Interviewer: The target is a VOC domain-containing protein from Bacillota: MMINGYYCTNVFSKQAKALIEFYRRVLEIPYIKTDVDESNGVYLGFIEHAPLLCIWDCEVFDTQPTGFQSFVFQTDNLDVTMKGLKEKGITLSDPVRYDWGTYEVRLHDIDGNEIVIVEHV

The starting nanobody, numbered sequentially along its chain, is: QWQLVESGGGLVQAGGSLRLSCTASGFLLKDFFNGWYRQTAGNEREWVAFIFTPRVTVYADSVKGRFTISRDNAKNTVYLQMNSLKPEDTAVYYCAAFDNAEVPYSWGQGTPVTVSS

Modelled complex:
Amino acid sequence: MMINGYYCTNVFSKQAKALIEFYRRVLEIPYIKTDVDESNGVYLGFIEHAPLLCIWDCEVFDTQPTGFQSFVFQTDNLDVTMKGLKEKGITLSDPVRYDWGTYEVRLHDIDGNEIVIVEHV
Amino acid sequence: QWQLVESGGGLVQAGGSLRLSCTASGFLLKDFFNGWYRQTAGNEREWVAFIFTPRVTVYADSVKGRFTISRDNAKNTVYLQMNSLKPEDTAVYYCAAFDNAEVPYSWGQGTPVTVSS
């Protein structure tokens, strides 16, 4: 009986609905339709077998906020992604090219989590 | 020095309207996510609305359809238009700005709103 995958990362937030709308509508991370109890949170992700980002309401689940997380999302073309975000009105810092072969930009969500958007070069 | 100053609160009858303003000095609101929170007596501060981009706004269920957040970049001011006010909207309203590139967000001192029946 071995662990055979990574299913999701849970994020508990005191402002979950606002956080969900940020990821869905600003970053355009797709909604993954799940079971019957979606009123209190959602699953976000890109493909069925990839890890999901799950955002839940702290009060409904009687828990504390998850606290700081650093999420790393990937793109095929960071310059195009950044242009799209800037056209939406998002102010971004300059991207950085690293010696280990990535091209990245960083931002934060309203809970203070770090978001890294990376292009492998 | 960075400051957010709220204004426009007051006493209003149920069914009435108020427009809250929050003016920033020392930084540009357009470079940040902007939001409104409120706090009722004996409770924690709760979010009311955010503006992430000119096209992406989000509202708490309790105010959706009645409140509208907007921003005027030329005046460096974010607004909360509150219509069809109810007694349960009575709270101190706080403006917030979240720096997506750096961590700390700035808060205003709050503007009280009282809705009488």

Designer: All structures and binding outcomes here are computed predictions, not measurements.

Interviewer: The first variant changes binder Val58 to Trp and Phe98 to Arg. The valine rests against target Ala18 and Glu21, while the phenylalanine grazes target Ile110. What happens?

Designer: It is far inferior to the start by the score, and has no reliable pose. Tryptophan may be too bulky against that helix, but the two effects aren't separated here.

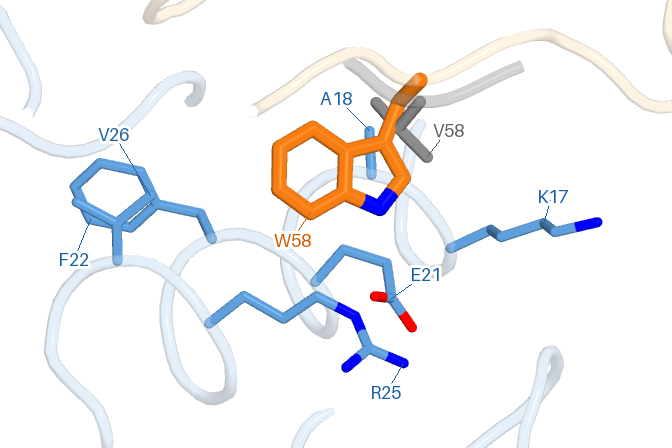
Binder Val58 to Trp near target Ala18 and Glu21, with the old side chain gray, the new one orange and target residues blue. Each close-up shows one of several predicted models, with close polar atoms joined by dashes; the text goes by what most predictions agree on, which may be fewer bonds.

Interviewer: What about Asp31 to Leu with Thr53 to Asp? Asp31 hydrogen-bonds to target Thr91, and Thr53 lies against target Lys88 and Ile90.

Designer: The pair is predicted to diminish binding. Leu31 bonds to Thr91 through its backbone, but Asp53 only skims target Lys88 and Gly89. Losing the nonpolar contact with Ile90 may outweigh new contacts made by CDR3.

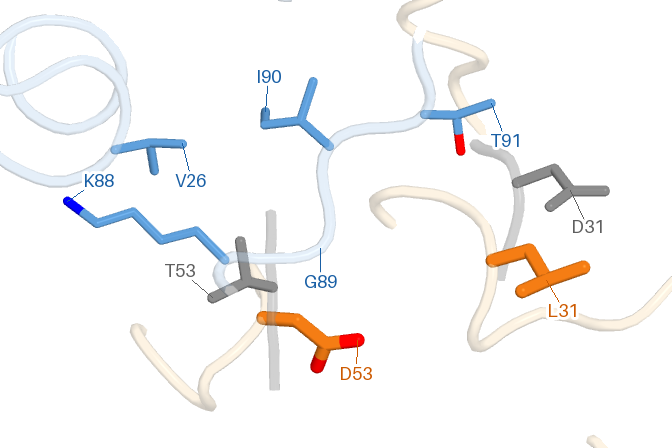
Binder Thr53 to Asp and Asp31 to Leu, with target Lys88, Ile90 and Thr91.

Interviewer: In CDR3, Asp99 brushes target His108. How does Asp99 to Gln fare?

Designer: It ties with the incumbent by the score. Glutamine sits more fully against His108, apparently to little effect.

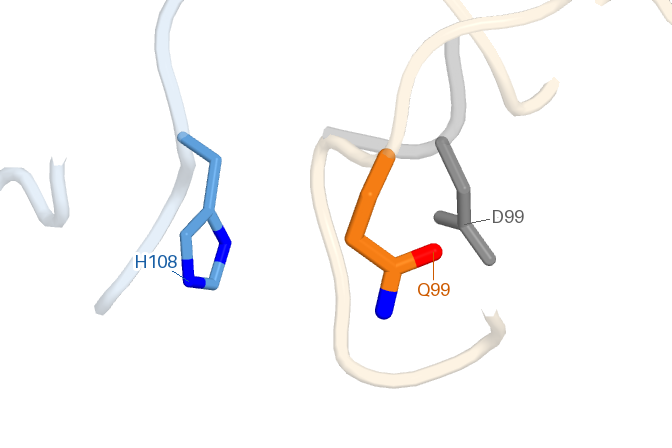
Binder Asp99 to Gln beside target His108.

Interviewer: And Asn100 to Tyr, where the binder's backbone hydrogen-bonds to that of target His108?

Designer: Predicted binding is about the same. Tyrosine adds contact with target Ile90 and Thr91 and preserves the backbone pairing, which may matter more than the side chain.

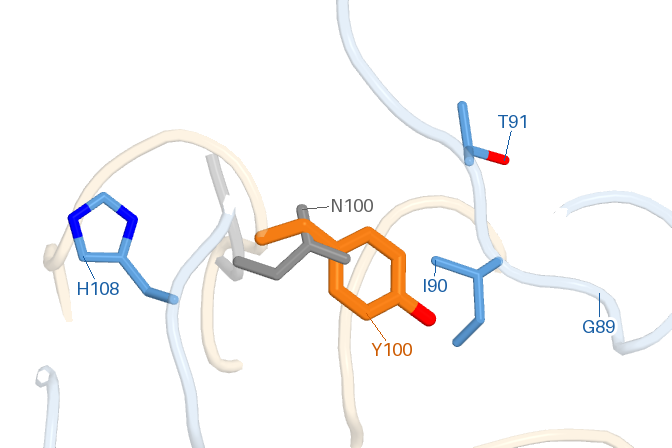
Binder Asn100 to Tyr, with target Ile90, Thr91 and His108.

Interviewer: Pro54 in CDR2 just reaches target Lys88. What does Pro54 to Glu do?

Designer: By the score, very little. Despite the opposite charge nearby, glutamate finds no lasting partner on the target.

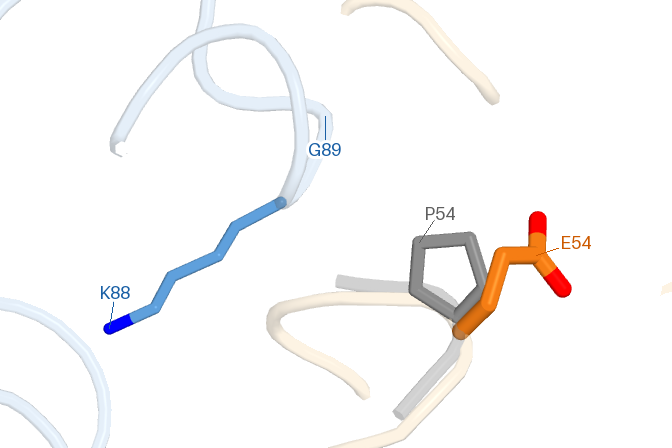
Binder Pro54 to Glu near target Lys88 and Gly89.

Interviewer: And Pro54 to Tyr, at the same spot?

Designer: That is inferior by the score. Tyrosine also finds no partner, and binder Asp31 loses its hydrogen bond to target Thr91. Since glutamate is tolerated, the large ring seems a likelier cause than losing proline.

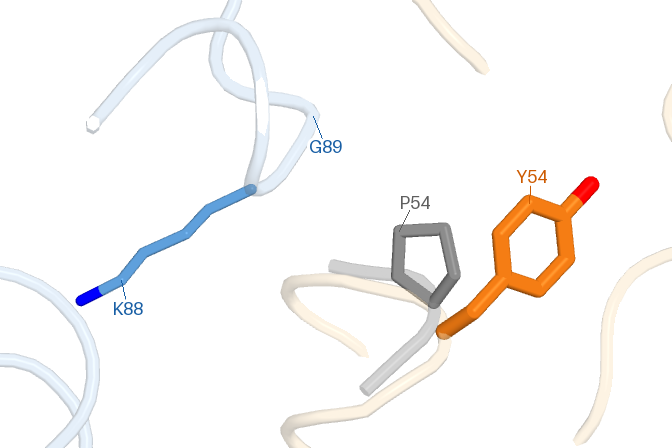
Binder Pro54 to Tyr near target Lys88 and Gly89.

Interviewer: Take Thr53 to Ser with Val58 to Lys. Thr53 meets target Lys88 and Ile90, and Val58 meets target Ala18 and Glu21.

Designer: Together they are predicted to diminish binding greatly, and the binder can't be placed with confidence. Serine removes a methyl group and lysine puts a long, charged chain at a compact contact, so either could be responsible.

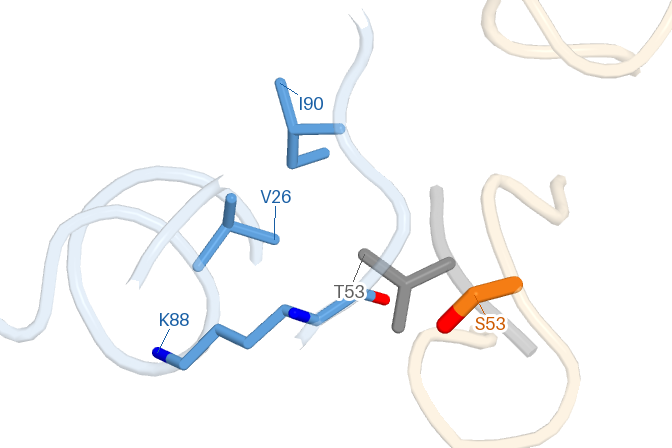
Binder Thr53 to Ser, laid onto the earlier design's pose, with target Val26, Lys88 and Ile90.

Interviewer: What about Phe98 to Arg alone, at that light contact with target Ile110?

Designer: It is inferior by the score, though less so than when paired with Trp58, which suggests the tryptophan does its own harm. Arginine lies against Ile110, whose hydrocarbon side chain probably suits a charge poorly.

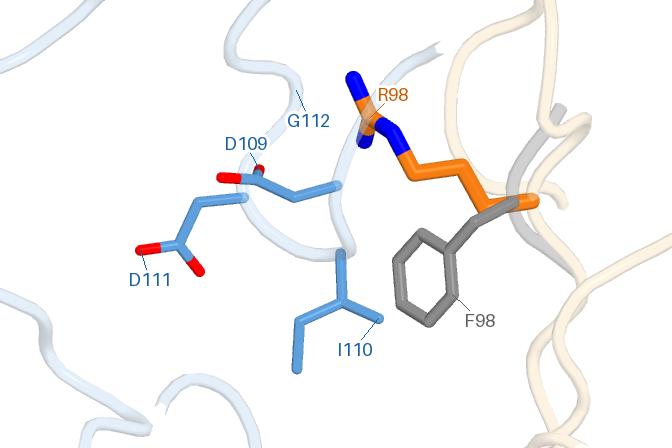
Binder Phe98 to Arg, with target Asp109, Ile110 and Asp111.

Interviewer: Val56 in CDR2 leans on target Arg25 and Val26. What comes of Val56 to Trp?

Designer: The mutation is predicted to diminish binding. Tryptophan keeps both contacts and hydrogen-bonds to target Glu21, but binder Asp31, Phe33 and Phe50 each lose an interaction. Its bulk may shift the rest of the interface.

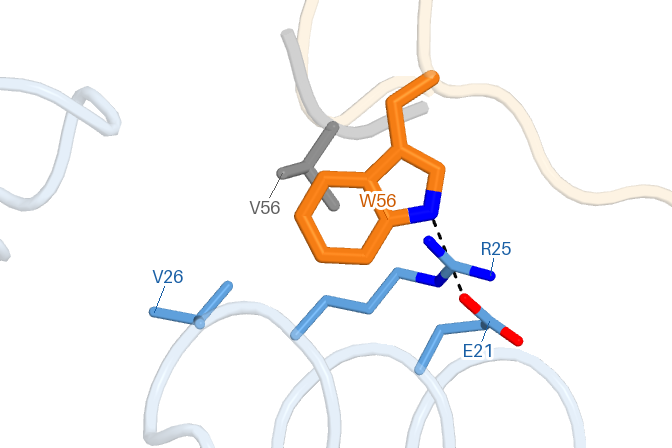
Binder Val56 to Trp, with target Glu21, Arg25 and Val26.

Interviewer: And Val103 to Gly in CDR3? The valine has no consistent target contact.

Designer: This variant is superior by the score and replaces the start as the incumbent. Glycine only grazes target His108, but binder Phe98 now settles against target His108, Asp109 and Ile110, while binder Phe50 leaves target Gln15 and Ala18. Glycine's small size and flexibility may let CDR3 seat more closely.

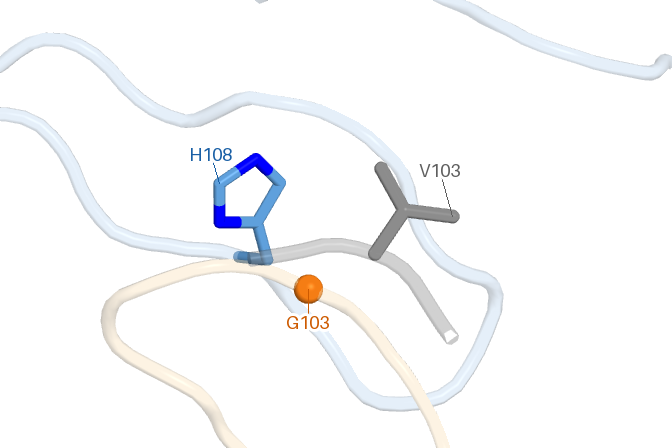
Binder Val103 to Gly beside target His108.

Interviewer: From there, consider Phe50 to Tyr with Tyr105 to Met. Both old rings touch target Ile110, and Tyr105 hydrogen-bonds to its backbone.

Designer: Predicted binding hardly moves. Tyr50 adds contact with target Ala18, while Met105 loses the hydrogen bond and most of the packing. The effects may cancel, or both may be small.

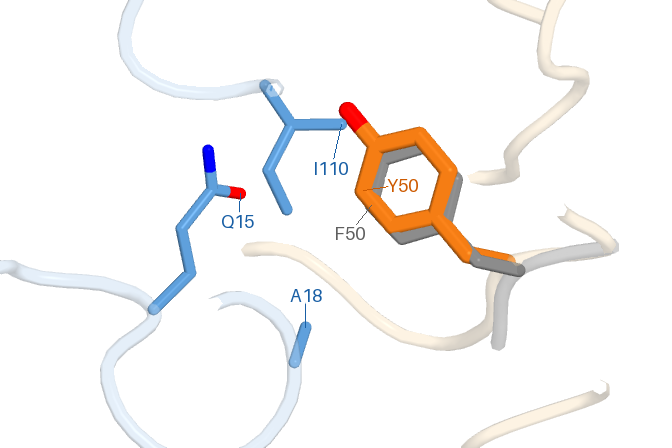
Binder Phe50 to Tyr, with target Gln15, Ala18 and Ile110.

Interviewer: What if only that Ile110 partner changes, Tyr105 to Thr?

Designer: It is level with the incumbent by the score. Threonine makes no lasting contact, but binder Phe50 regains target Gln15 and Ala18, perhaps compensating.

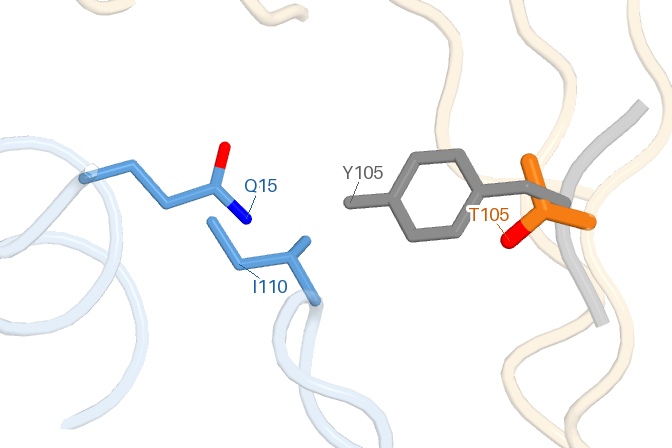
Binder Tyr105 to Thr, with target Gln15 and Ile110.

Interviewer: How about Asp31 to Ser with Gly103 to Tyr? Asp31's backbone bonds to target Thr91, and Gly103 brushes target His108.

Designer: The result is inferior by the score. Ser31 scarcely reaches Thr91, Tyr103 presses against target His108 and Gly112, and binder Phe33 loses target Ile110. That fits a preference for a small residue at 103, though serine may contribute.

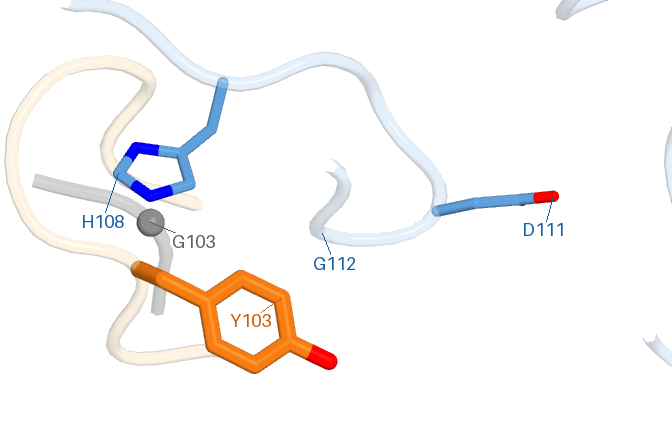
Binder Gly103 to Tyr, with target His108 and Gly112.

Interviewer: And Thr53 to Lys with Thr57 to Tyr? Thr53 sits against target Lys88 and Ile90, while Thr57 lightly touches target Arg25.

Designer: They are predicted to diminish binding. Lys53 keeps only a glancing contact with Lys88, and Tyr57 has no stable partner. Lost packing and repulsion between the lysines are plausible causes, but neither mutation is isolated.

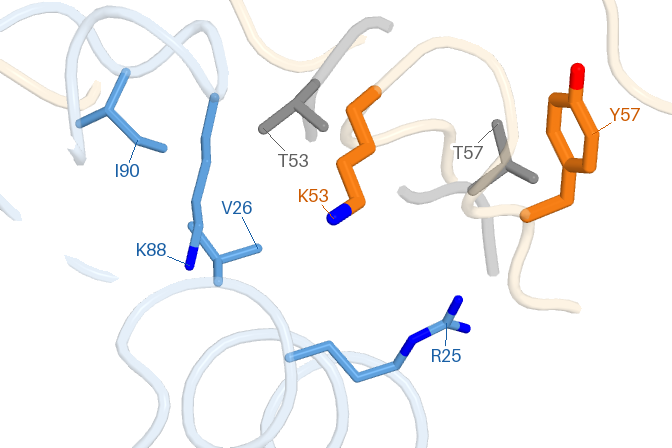
Binder Thr53 to Lys and Thr57 to Tyr, with target Arg25, Lys88 and Ile90.

Interviewer: Ala101 in CDR3 hydrogen-bonds through its backbone to target His108. What does Ala101 to Ile do?

Designer: It is predicted to boost binding and is carried forward with Gly103. Isoleucine keeps that bond and spreads over target Thr91, Leu92 and Ser93, while binder Tyr105 gains a hydrogen bond to target Gln15. The larger nonpolar side chain probably covers loop surface that alanine leaves exposed.

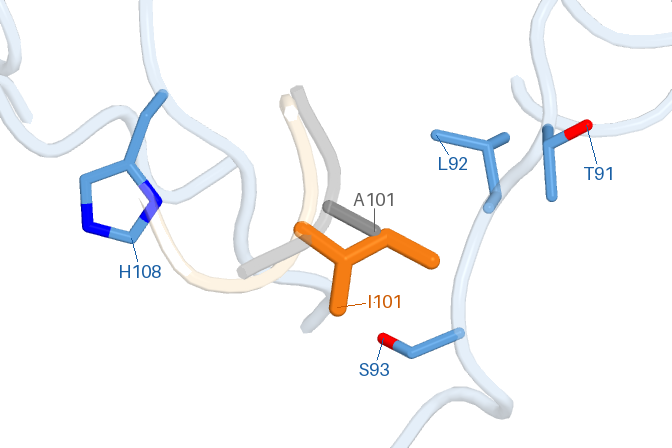
Binder Ala101 to Ile, with target Thr91, Leu92, Ser93 and His108.

Interviewer: What about Asn34 to Pro, at a CDR1 position with no regular target contact?

Designer: The two are comparable by the score. Proline stays off the target too, presumably leaving the interface undisturbed.

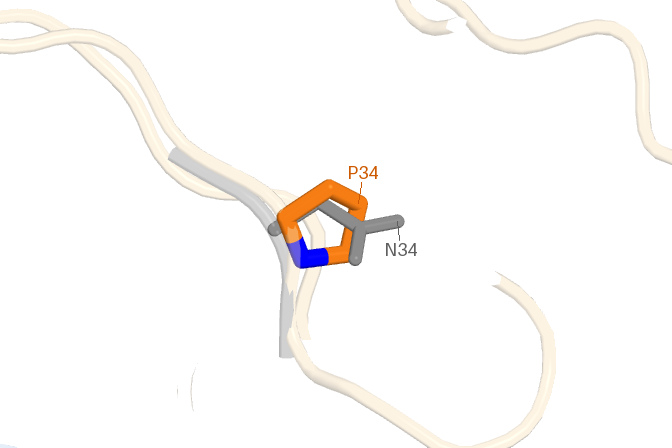
Binder Asn34 to Pro, with no target residue close enough to draw.

Interviewer: Consider Val56 to Ile with Pro104 to Lys. Val56 touches target Arg25 and Val26, while Pro104 in CDR3 has no lasting contact.

Designer: The variant is superior by the score, so both mutations join the incumbent. Ile56 keeps the same partners and Lys104 finds none. Hydrogen bonds appear from binder Asp61 to target Ser39, and from binder Gly103's backbone to target His108. Isoleucine may fill the space without tryptophan's crowding, or removing proline may relax CDR3; the credit can't be assigned.

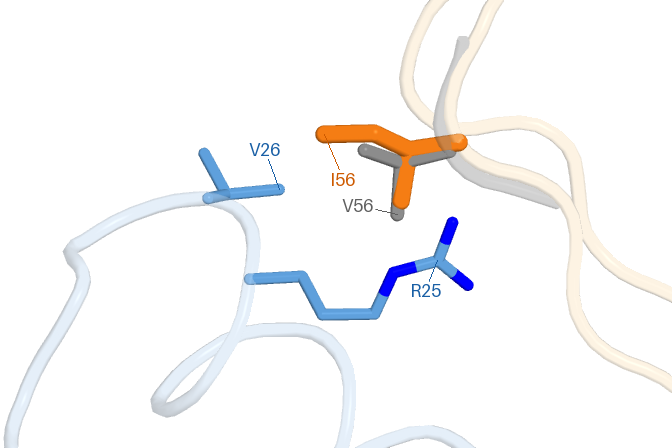
Binder Val56 to Ile, with target Arg25 and Val26.

Interviewer: And Asp31 to Tyr, where the aspartate hydrogen-bonds to target Thr91?

Designer: Predicted binding is essentially unchanged, and the incumbent stays. Binder Asp61 loses its bond to target Ser39, but Tyr31 holds Thr91 through its backbone, which may make the aspartate dispensable.

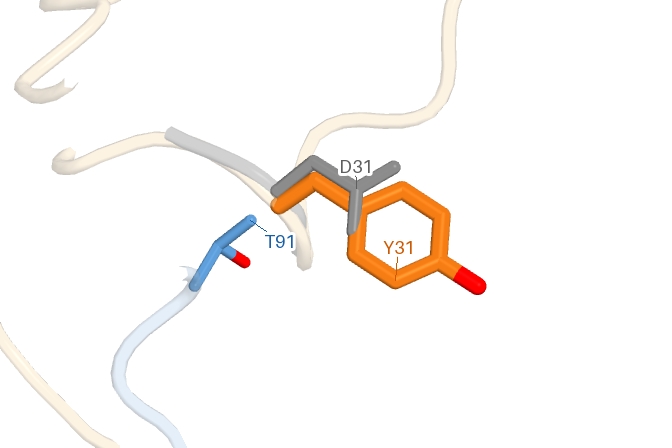
Binder Asp31 to Tyr beside target Thr91.

Interviewer: Which design is best overall?

Designer: The one carrying Val56 to Ile, Ala101 to Ile, Val103 to Gly and Pro104 to Lys. It is far superior to the start by the score, with a confidently predicted interface: QWQLVESGGGLVQAGGSLRLSCTASGFLLKDFFNGWYRQTAGNEREWVAFIFTPRITVYADSVKGRFTISRDNAKNTVYLQMNSLKPEDTAVYYCAAFDNIEGKYSWGQGTPVTVSS

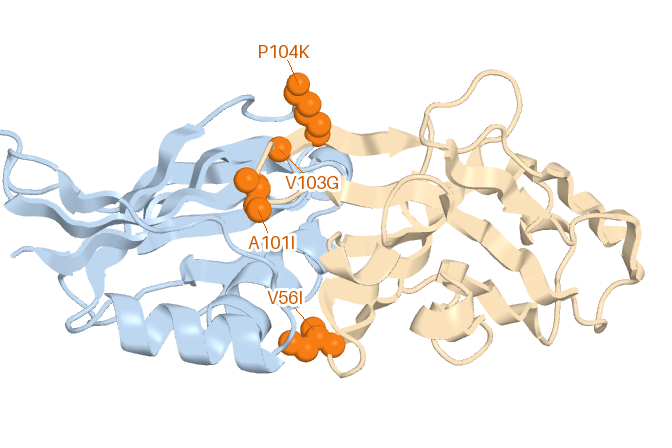
The final complex, with the target pale blue, the binder pale orange and side chains that differ from the start as orange spheres.

Interviewer: What does this target want from a binder?

Designer: The predictions favor an aromatic core, with binder Phe33, Phe50, Phe52 and Phe98 covering the nonpolar patch of target Phe22, Val26, Ile90 and Ile110. The framework takes part too: binder Tyr37 and Trp47 meet target Gln15, and binder Glu44 and Asp61 form salt bridges with target Lys14 and Lys17, though no variant tests these.

In CDR2 they favor modest, branched side chains: Thr53 against target Lys88 and Ile90, with Ile56 and Val58 along the target helix. In CDR3 they favor backbone hydrogen bonds to target His108, isoleucine at 101 and glycine at 103. Binder positions 31, 34, 99, 100 and 105 tolerate the single mutations tried.

They disfavor large rings at 54 and 56, arginine at 98 and, judging only from paired mutations, charge at 53 and large side chains at 58 or 103. Extra contacts alone often bring no predicted gain, so check what the rest of the interface gives up.